The target is a HEPN domain-containing protein from Cyanobacteriota: MNCQQQNLMSKATESLEAAKLLRDNQYFDYSVSRAYYTMFYLAEAFLEGEAKTFSSHTAVISAFGRDFAKLGKVPREFHRFLIDAQSLRQTGDYGKFQAISAYQANQQIENATKFLTFARDYFKEF

The starting nanobody, numbered sequentially along its chain: QVQLVESGGGLVQAGGSLRLSCAASGRTSSIKTMGWFRQAPGKERDIVAAIFRKTGATYYADSVKGRFTISRDNAKNTVYLQMNSLKPEDTAVYYCNANKFFFSPSDDGISWGQGTQVTVSS

The two are predicted to dock like this:
């Protein structure tokens, strides 16, 4: 891993710890936002190995799907996790107060944990 | 070319166990990942489990996690799938795969085995 990939992996790790803390304190909207950013930073870490720059969250998510998930370089589920997390973050950001449940926050933390564990193993192998 | 030979399939009662083997031979130096897919009738081939050749890190589909264990013997270029607590929904043809990436169901010039039938009766 290069220095930027290491930085992105550290950001992902810290974001997941923040998501758990926020969930434990019943800030579910903020928790799912941090879980989304966990997975977003992981996607950027994969894409950083290809020396590409992106102008938006949508561009990152699309490129991760096209260049990694579709080609079988990572499990397809992680692209789905990222799409679902982005949608849920937008609901939390723009929806009614307390639009996000404890169940949804827990699910996003589980998804982000699976993705982070895979990414750590991936970068040790490749 | 990489050749893959699977063994260990068969008929087993629900709750039972089977152990699948897959031995790789030929030009194995490019293999990064080995593992198993399965295909039930009328369904697409789905990943079951994978193991990284260098680190030994594993990946499992959610439907088999905690019941199946993938392992390896790098000296023999062989991977194993220990399948415990088998359920009727595990009934499928199990295909060994060797790949230069994590996994791809598409034909990319590494190899697939011929498949071994696993049938779990109630």
């Amino acid at each position: 891993m290069n220095c930027q990939q290491q930085n992105l992996m550290s950001k992902a790790t810290e974001s997941l710890e923040a998501a758990k803390l926020l969930r434990d304190n019943q800030y579910f909207d903020y928790s799912v936002s941090r879980a989304y950013y966990t997975m977003f930073y992981l996607a950027e870490a994969f894409l950083e190995g290809e020396a590409k720059t992106f102008s938006s969250h949508t561009a990152v998510i699309s490129a991760f799907g096209r260049d990694f998930a579709k080609l079988g370089k990572v499990p397809r589920e992680f692209h789905r996790f990222l799409i679902d997390a982005q949608s849920l973050r937008q609901t939390g950001d723009y929806g009614k107060f307390q639009a996000i449940s404890a169940y949804q926050a827990n699910q996003q933390i589980e998804n982000a944990t699976k993705f982070l564990t895979f990414a750590r193993d991936y970068f040790k192998e490749f | 070319q990489v050749q893959l030979v699977e063994s260990g399939g068969g008929l087993v009662q629900a709750g039972g166990s089977l152990r699948l083997s897959c031995a790789a031979s030929g030009r194995t130096s490019s293999i990064k990942t080995m593992g198993w897919f399965r295909q039930a009738p009328g369904k697409e081939r789905d990943i079951v489990a994978a193991i990284f050749r260098k680190t030994g890190a594993t990946y499992y589909a959610d439907s088999v996690k905690g019941r199946f264990t993938i392992s390896r013997d790098n000296a023999k270029n062989t991977v194993y799938l220990q399948m415990n607590s088998l359920k009727p929904e595990d009934t499928a043809v199990y295909y060994c795969n060797a790949n230069k990436f994590f996994f791809s169901p598409s034909d990319d010039g590494i190899s697939w085995g011929q498949g071994t039938q696993v049938t779990v009766s109630s």

All structures and binding effects here are computed, so however plausible, they remain unmeasured predictions.

The first variant pairs T33R in CDR1 with F103E in CDR3, where neither original residue steadily touches the target. What's your estimate: is binding strengthened, weakened or preserved?

Strengthened, by the prediction, and this variant becomes the incumbent, the design to beat. R33 hydrogen-bonds to the backbone of target loop residues G72 and K73, while E103 only grazes target Q5 and G49. Elsewhere, binder K32, D46 and F101 gain contacts with target E125, R76 and Y122, respectively. Arginine's reach may explain the gain, though the swaps came together.

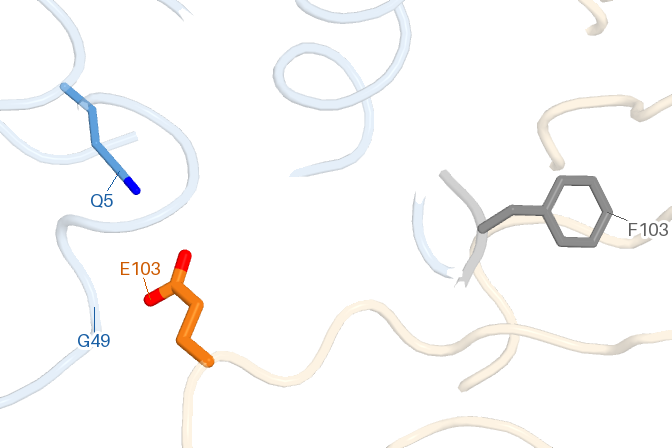
F103E near target Q5 and G49, with the old binder overlaid on the new pose (old side chain gray, new orange, target blue). Each close-up shows one of several predicted models, with close polar atoms joined by dashes; the description keeps to bonds found in a majority of the models.

In CDR3, F101 rests against target K73, Y122 and F126, and I110 against L71 and K73. Would F101S with I110Y be a gain or a loss?

A large predicted loss. Y110 packs against target L71, G72 and K73 and hydrogen-bonds to their backbone, but S101 makes no lasting contact, and binder K32 loses E125. The new bonds may not repay the lost hydrophobic packing, or tyrosine may itself fit poorly.

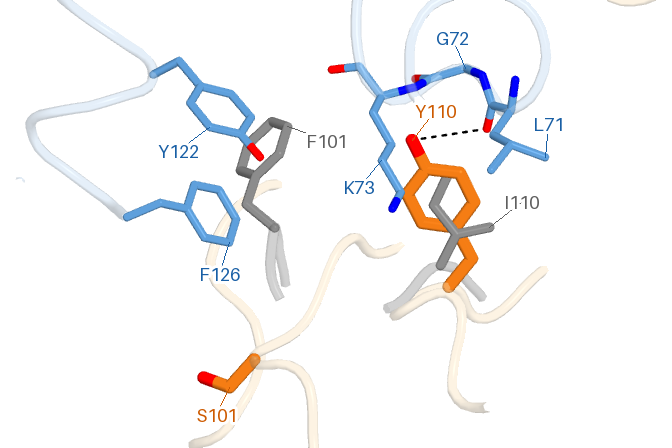
I110Y and F101S with target L71, G72, K73, Y122 and F126.

In CDR2, K54 lies against target E125 and bonds to it through its backbone, while Y59 packs against P75 and F118 and hydrogen-bonds to E77. What's the effect of K54D with Y59R?

Negative, and strongly so in the prediction, which finds no reliable pose. Aspartate could repel target E125, and arginine lacks tyrosine's ring.

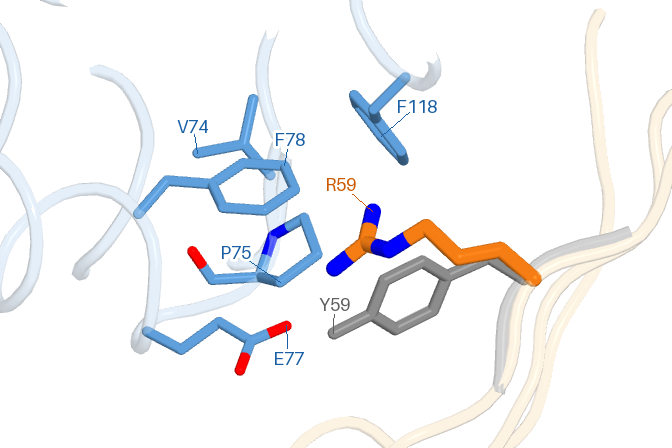
Y59R overlaid on the incumbent's pose, near target P75, E77 and F118.

CDR2's R53 only brushes target E125, and CDR3's D108 only brushes K73. Do R53H and D108F leave the nanobody binding the target better or worse than the incumbent?

Far worse, as modelled, with no dependable placement. Such faint contacts don't explain the result.

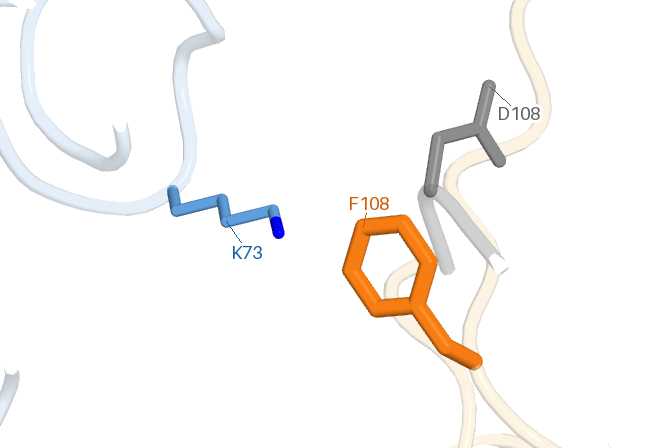
D108F overlaid on the incumbent's pose, beside target K73.

The next variant combines F101L, at the ring touching target K73, Y122 and F126, with D108T, at the edge of K73. Do you expect stronger, weaker or unchanged binding?

Stronger, by this estimate, and both swaps are kept. L101 packs against target Y122, E125 and F126, while T108 has no persistent contact. Leucine may suit this aromatic patch by staying hydrophobic, but either swap could be responsible.

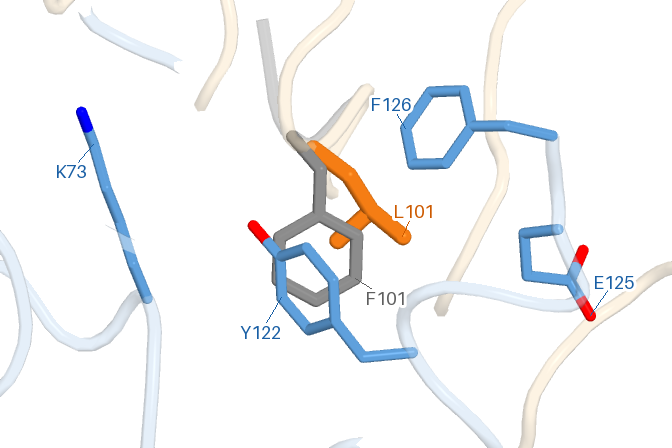
F101L with target K73, Y122, E125 and F126.

CDR2's F52 sits against F118, D121, Y122 and E125 on a target helix, and Y59 meets P75, E77 and F118. Is F52M with Y59H a gain or a loss?

A heavy computed loss, leaving the pose uncertain. Flexible methionine and the smaller, more polar histidine probably cover this surface less well than the original rings.

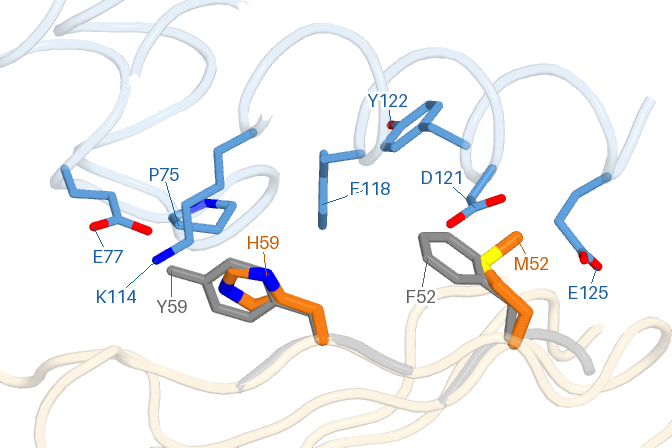
Y59H and F52M overlaid on the incumbent's pose, near target P75, E77, F118 and Y122.

F52N replaces the same ring on the target helix, and K54V replaces the lysine against target E125. What's their effect?

Negative: predicted binding falls sharply, and no convincing pose emerges. Asparagine likely gives up hydrophobic packing, while valine removes a positive charge beside a glutamate.

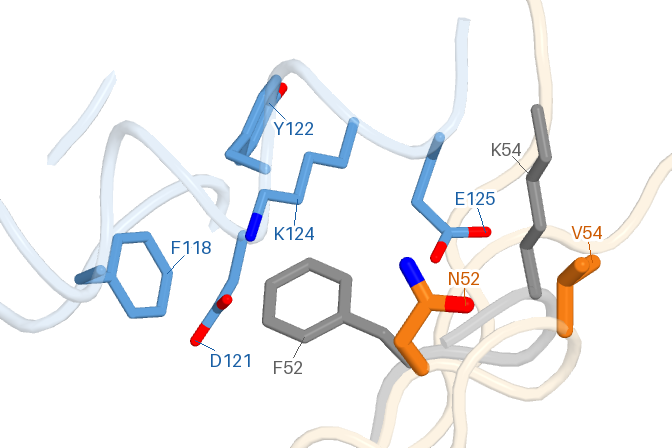
F52N and K54V overlaid on the incumbent's pose, near target F118, Y122 and E125.

R33 bonds to the backbone of target G72 and K73, and L101 touches Y122, E125 and F126. Is the binder better or worse off with R33T and L101T?

Worse, in the model. T33 loses those bonds and T101 hardly reaches target F126, although binder N97 gains a hydrogen bond to the G72 backbone. Threonine seems too short at one or both sites.

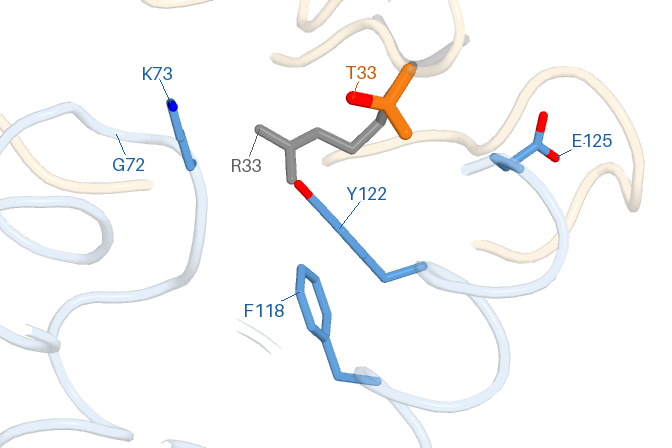
R33T with target G72, K73, F118, Y122 and E125.

Y59Q changes the tyrosine on target P75, E77 and F118, and P105Y changes a CDR3 proline with no steady contact. Would you guess they strengthen, weaken or preserve binding?

They weaken it greatly, by this estimate, and the pose is unreliable. Glutamine can hydrogen-bond but offers no aromatic face, and losing proline may also alter the loop.

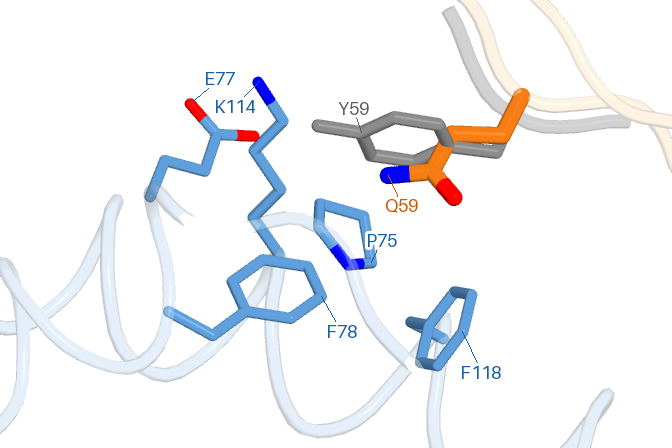
Y59Q near target P75, E77, F78 and F118.

Y59R, at that same target patch, now comes with F102L, whose original CDR3 ring touches target F126. Gain or loss?

A large predicted loss, without a trustworthy pose. Arginine might pair with target E77, but neither variant carrying it suggests that charge can substitute for the ring.

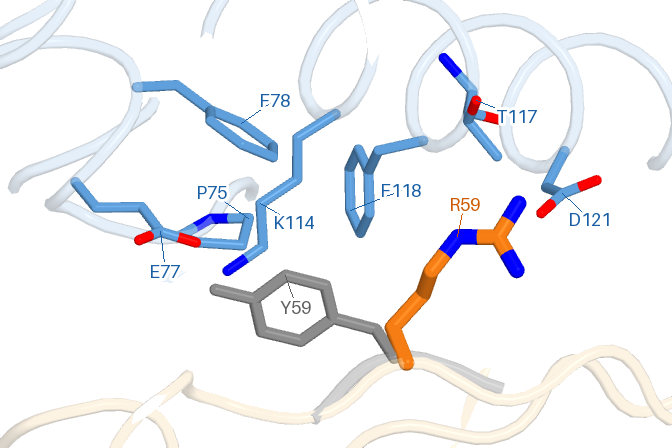
Y59R overlaid on the incumbent's pose, near target E77, F118 and D121.

In CDR3, S104 makes no regular contact, while I110 leans on target L71 and K73. What do S104G and I110V do to binding?

Positive is the prediction, and both join the incumbent. G104 still makes no steady contact, and V110 keeps only K73. The contacts don't explain the gain, though a more flexible, less bulky loop might settle more easily.

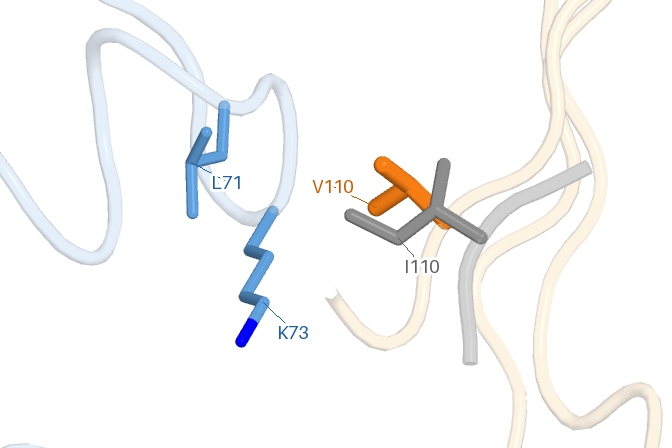
I110V with target L71 and K73.

CDR2's A57 packs against target D121, and L101 now only skims F126. With A57G and L101Y, does the nanobody hold the target better or worse than the incumbent does?

Much worse, as computed. G57 barely reaches target D121, and Y101 merely grazes E125 and F126. The lost methyl group may matter, and the added ring appears to buy little packing.

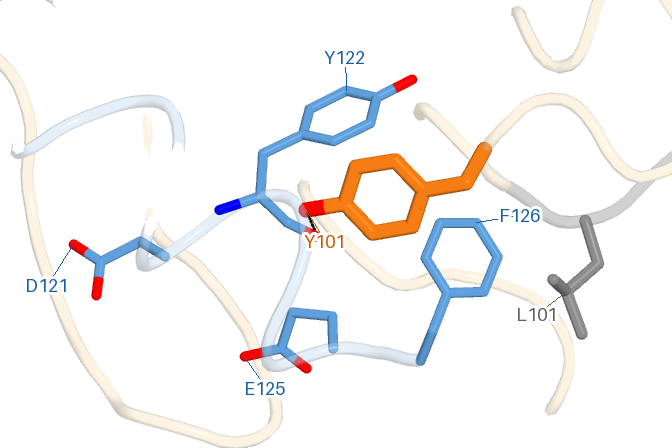
L101Y near target E125 and F126, with the old binder overlaid on the new pose.

K54 still holds target E125, and Y59 now touches F78 as well as P75, E77 and F118. Should K54R with Y59V strengthen, weaken or preserve binding?

Weaken it severely, says the prediction, which settles on no clear pose. Arginine keeps the charge, so suspicion leans toward valine, which has neither tyrosine's reach nor its hydroxyl.

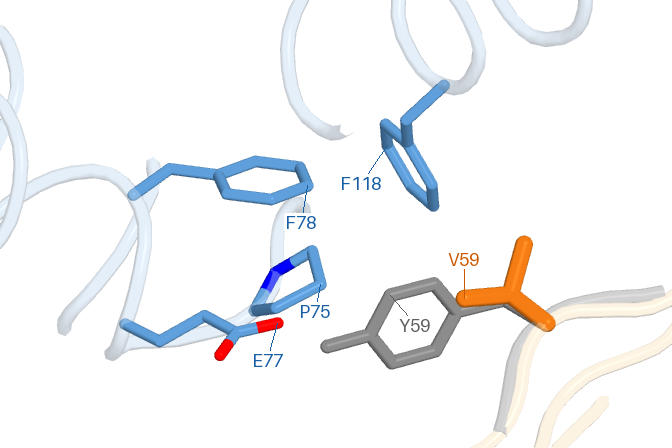
Y59V overlaid on the incumbent's pose, near target P75, E77, F78 and F118.

F52 covers target F118, D121, Y122 and E125, and CDR3's N99 touches F126. Would F52K with N99W bring a gain or a loss?

A steep modelled loss, with the placement in doubt. Despite the nearby acids, lysine may sit poorly against the target's rings, and tryptophan could crowd F126.

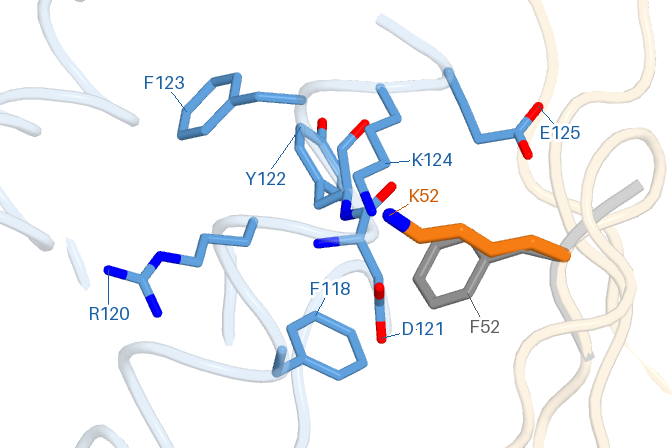
F52K overlaid on the incumbent's pose, near target F118, D121, Y122 and E125.

A57M enlarges the residue against target D121, and Y59K replaces the ring on P75, E77, F78 and F118. What's the verdict?

Negative, by a wide predicted margin and with no credible pose. Methionine may not fit, and lysine likely sacrifices tyrosine's broad packing.

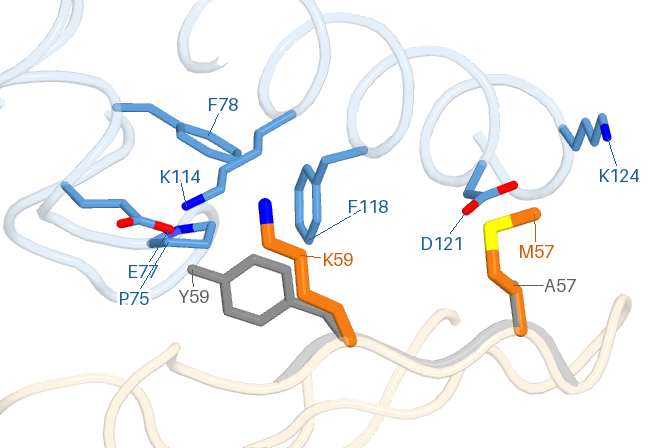
Y59K and A57M overlaid on the incumbent's pose, near target E77, F118 and D121.

K54D returns beside target E125, this time with L101I, where leucine lightly touches F126. Better or worse than the incumbent?

Far worse in the calculation, which cannot place the binder with confidence. Both K54D variants fare badly, consistent with repulsion from target E125, though neither isolates it.

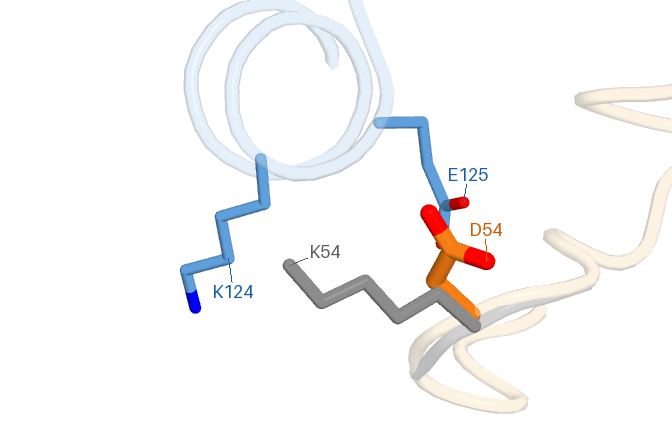
K54D overlaid on the incumbent's pose, beside target K124 and E125.

F52L trims the side chain on target F118 and Y122, and Y59F removes the hydroxyl from the tyrosine bonded to E77. Is your estimate stronger, weaker or unchanged binding?

Much weaker, by the prediction, and no firm pose remains. Both positions stay hydrophobic, so ring shape at 52 or the hydrogen bond at 59 may be needed.

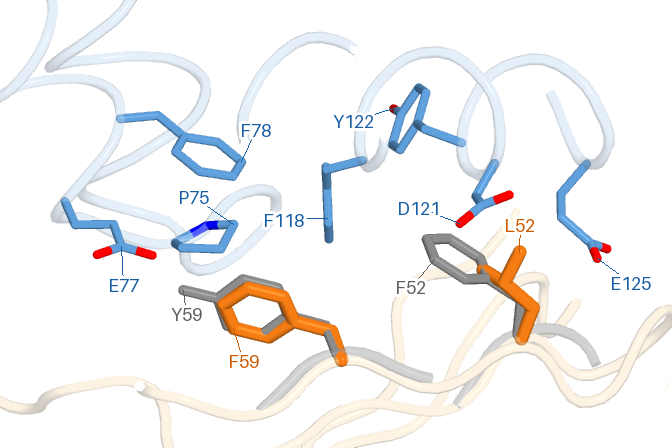
Y59F and F52L overlaid on the incumbent's pose, near target E77, F118 and Y122.

Y59F, again at the contact with target E77, now accompanies V110Y, whose valine touches K73. A gain or a loss?

A large computed loss, again without a secure pose. The missing hydroxyl is a suspect, but tyrosine at 110 also appeared in an earlier losing variant, so the blame stays unresolved.

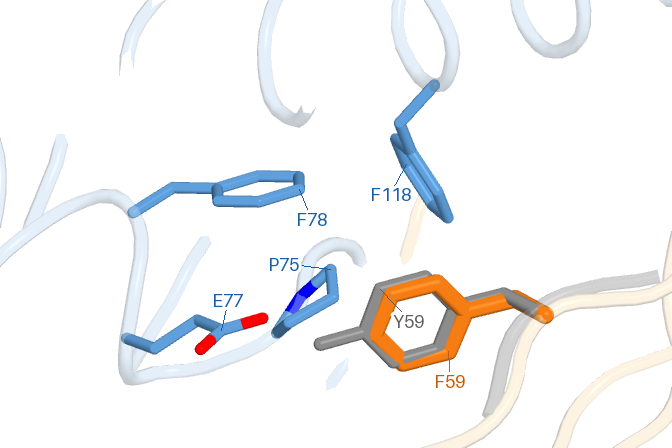
Y59F overlaid on the incumbent's pose, near target P75, E77, F78 and F118.

The best design carries T33R, F101L, F103E, S104G, D108T and I110V. It has a confidently modelled interface and is predicted to bind far better than the start.

Its sequence: QVQLVESGGGLVQAGGSLRLSCAASGRTSSIKRMGWFRQAPGKERDIVAAIFRKTGATYYADSVKGRFTISRDNAKNTVYLQMNSLKPEDTAVYYCNANKLFEGPSDTGVSWGQGTQVTVSS

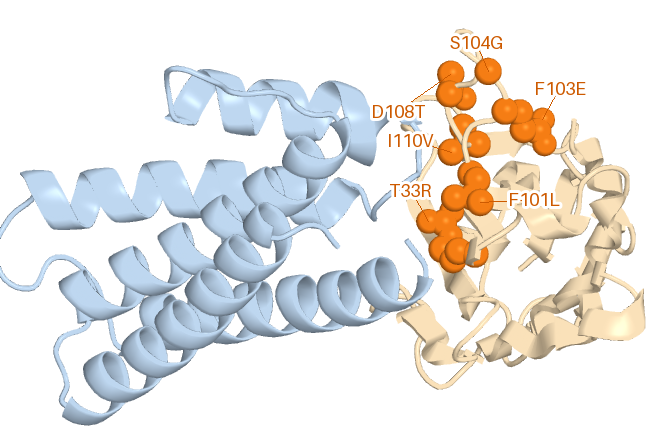
The final complex, with the target pale blue, the binder pale orange and the changed side chains as orange spheres.

The predictions favor keeping the binder's CDR2 intact: phenylalanine at 52 against target F118 and Y122, lysine at 54 beside E125, a small alanine at 57 against D121, and tyrosine at 59 to cover P75, F78 and F118 while bonding to E77. They also favor a long hydrogen-bond donor, arginine, at 33 for the target's G72 and K73 backbone, and modest hydrophobic side chains in CDR3, leucine at 101 near F126 and valine at 110 against K73. The binder's framework contributes untested salt bridges, from E44 to target R76 and from D62 to K114.

The same predictions argue against replacing binder F52 or Y59, even conservatively, and against an acid at 54, a small polar residue at 101 or tyrosine at 110. Since every swap came with a partner, these preferences are inferred from pairs.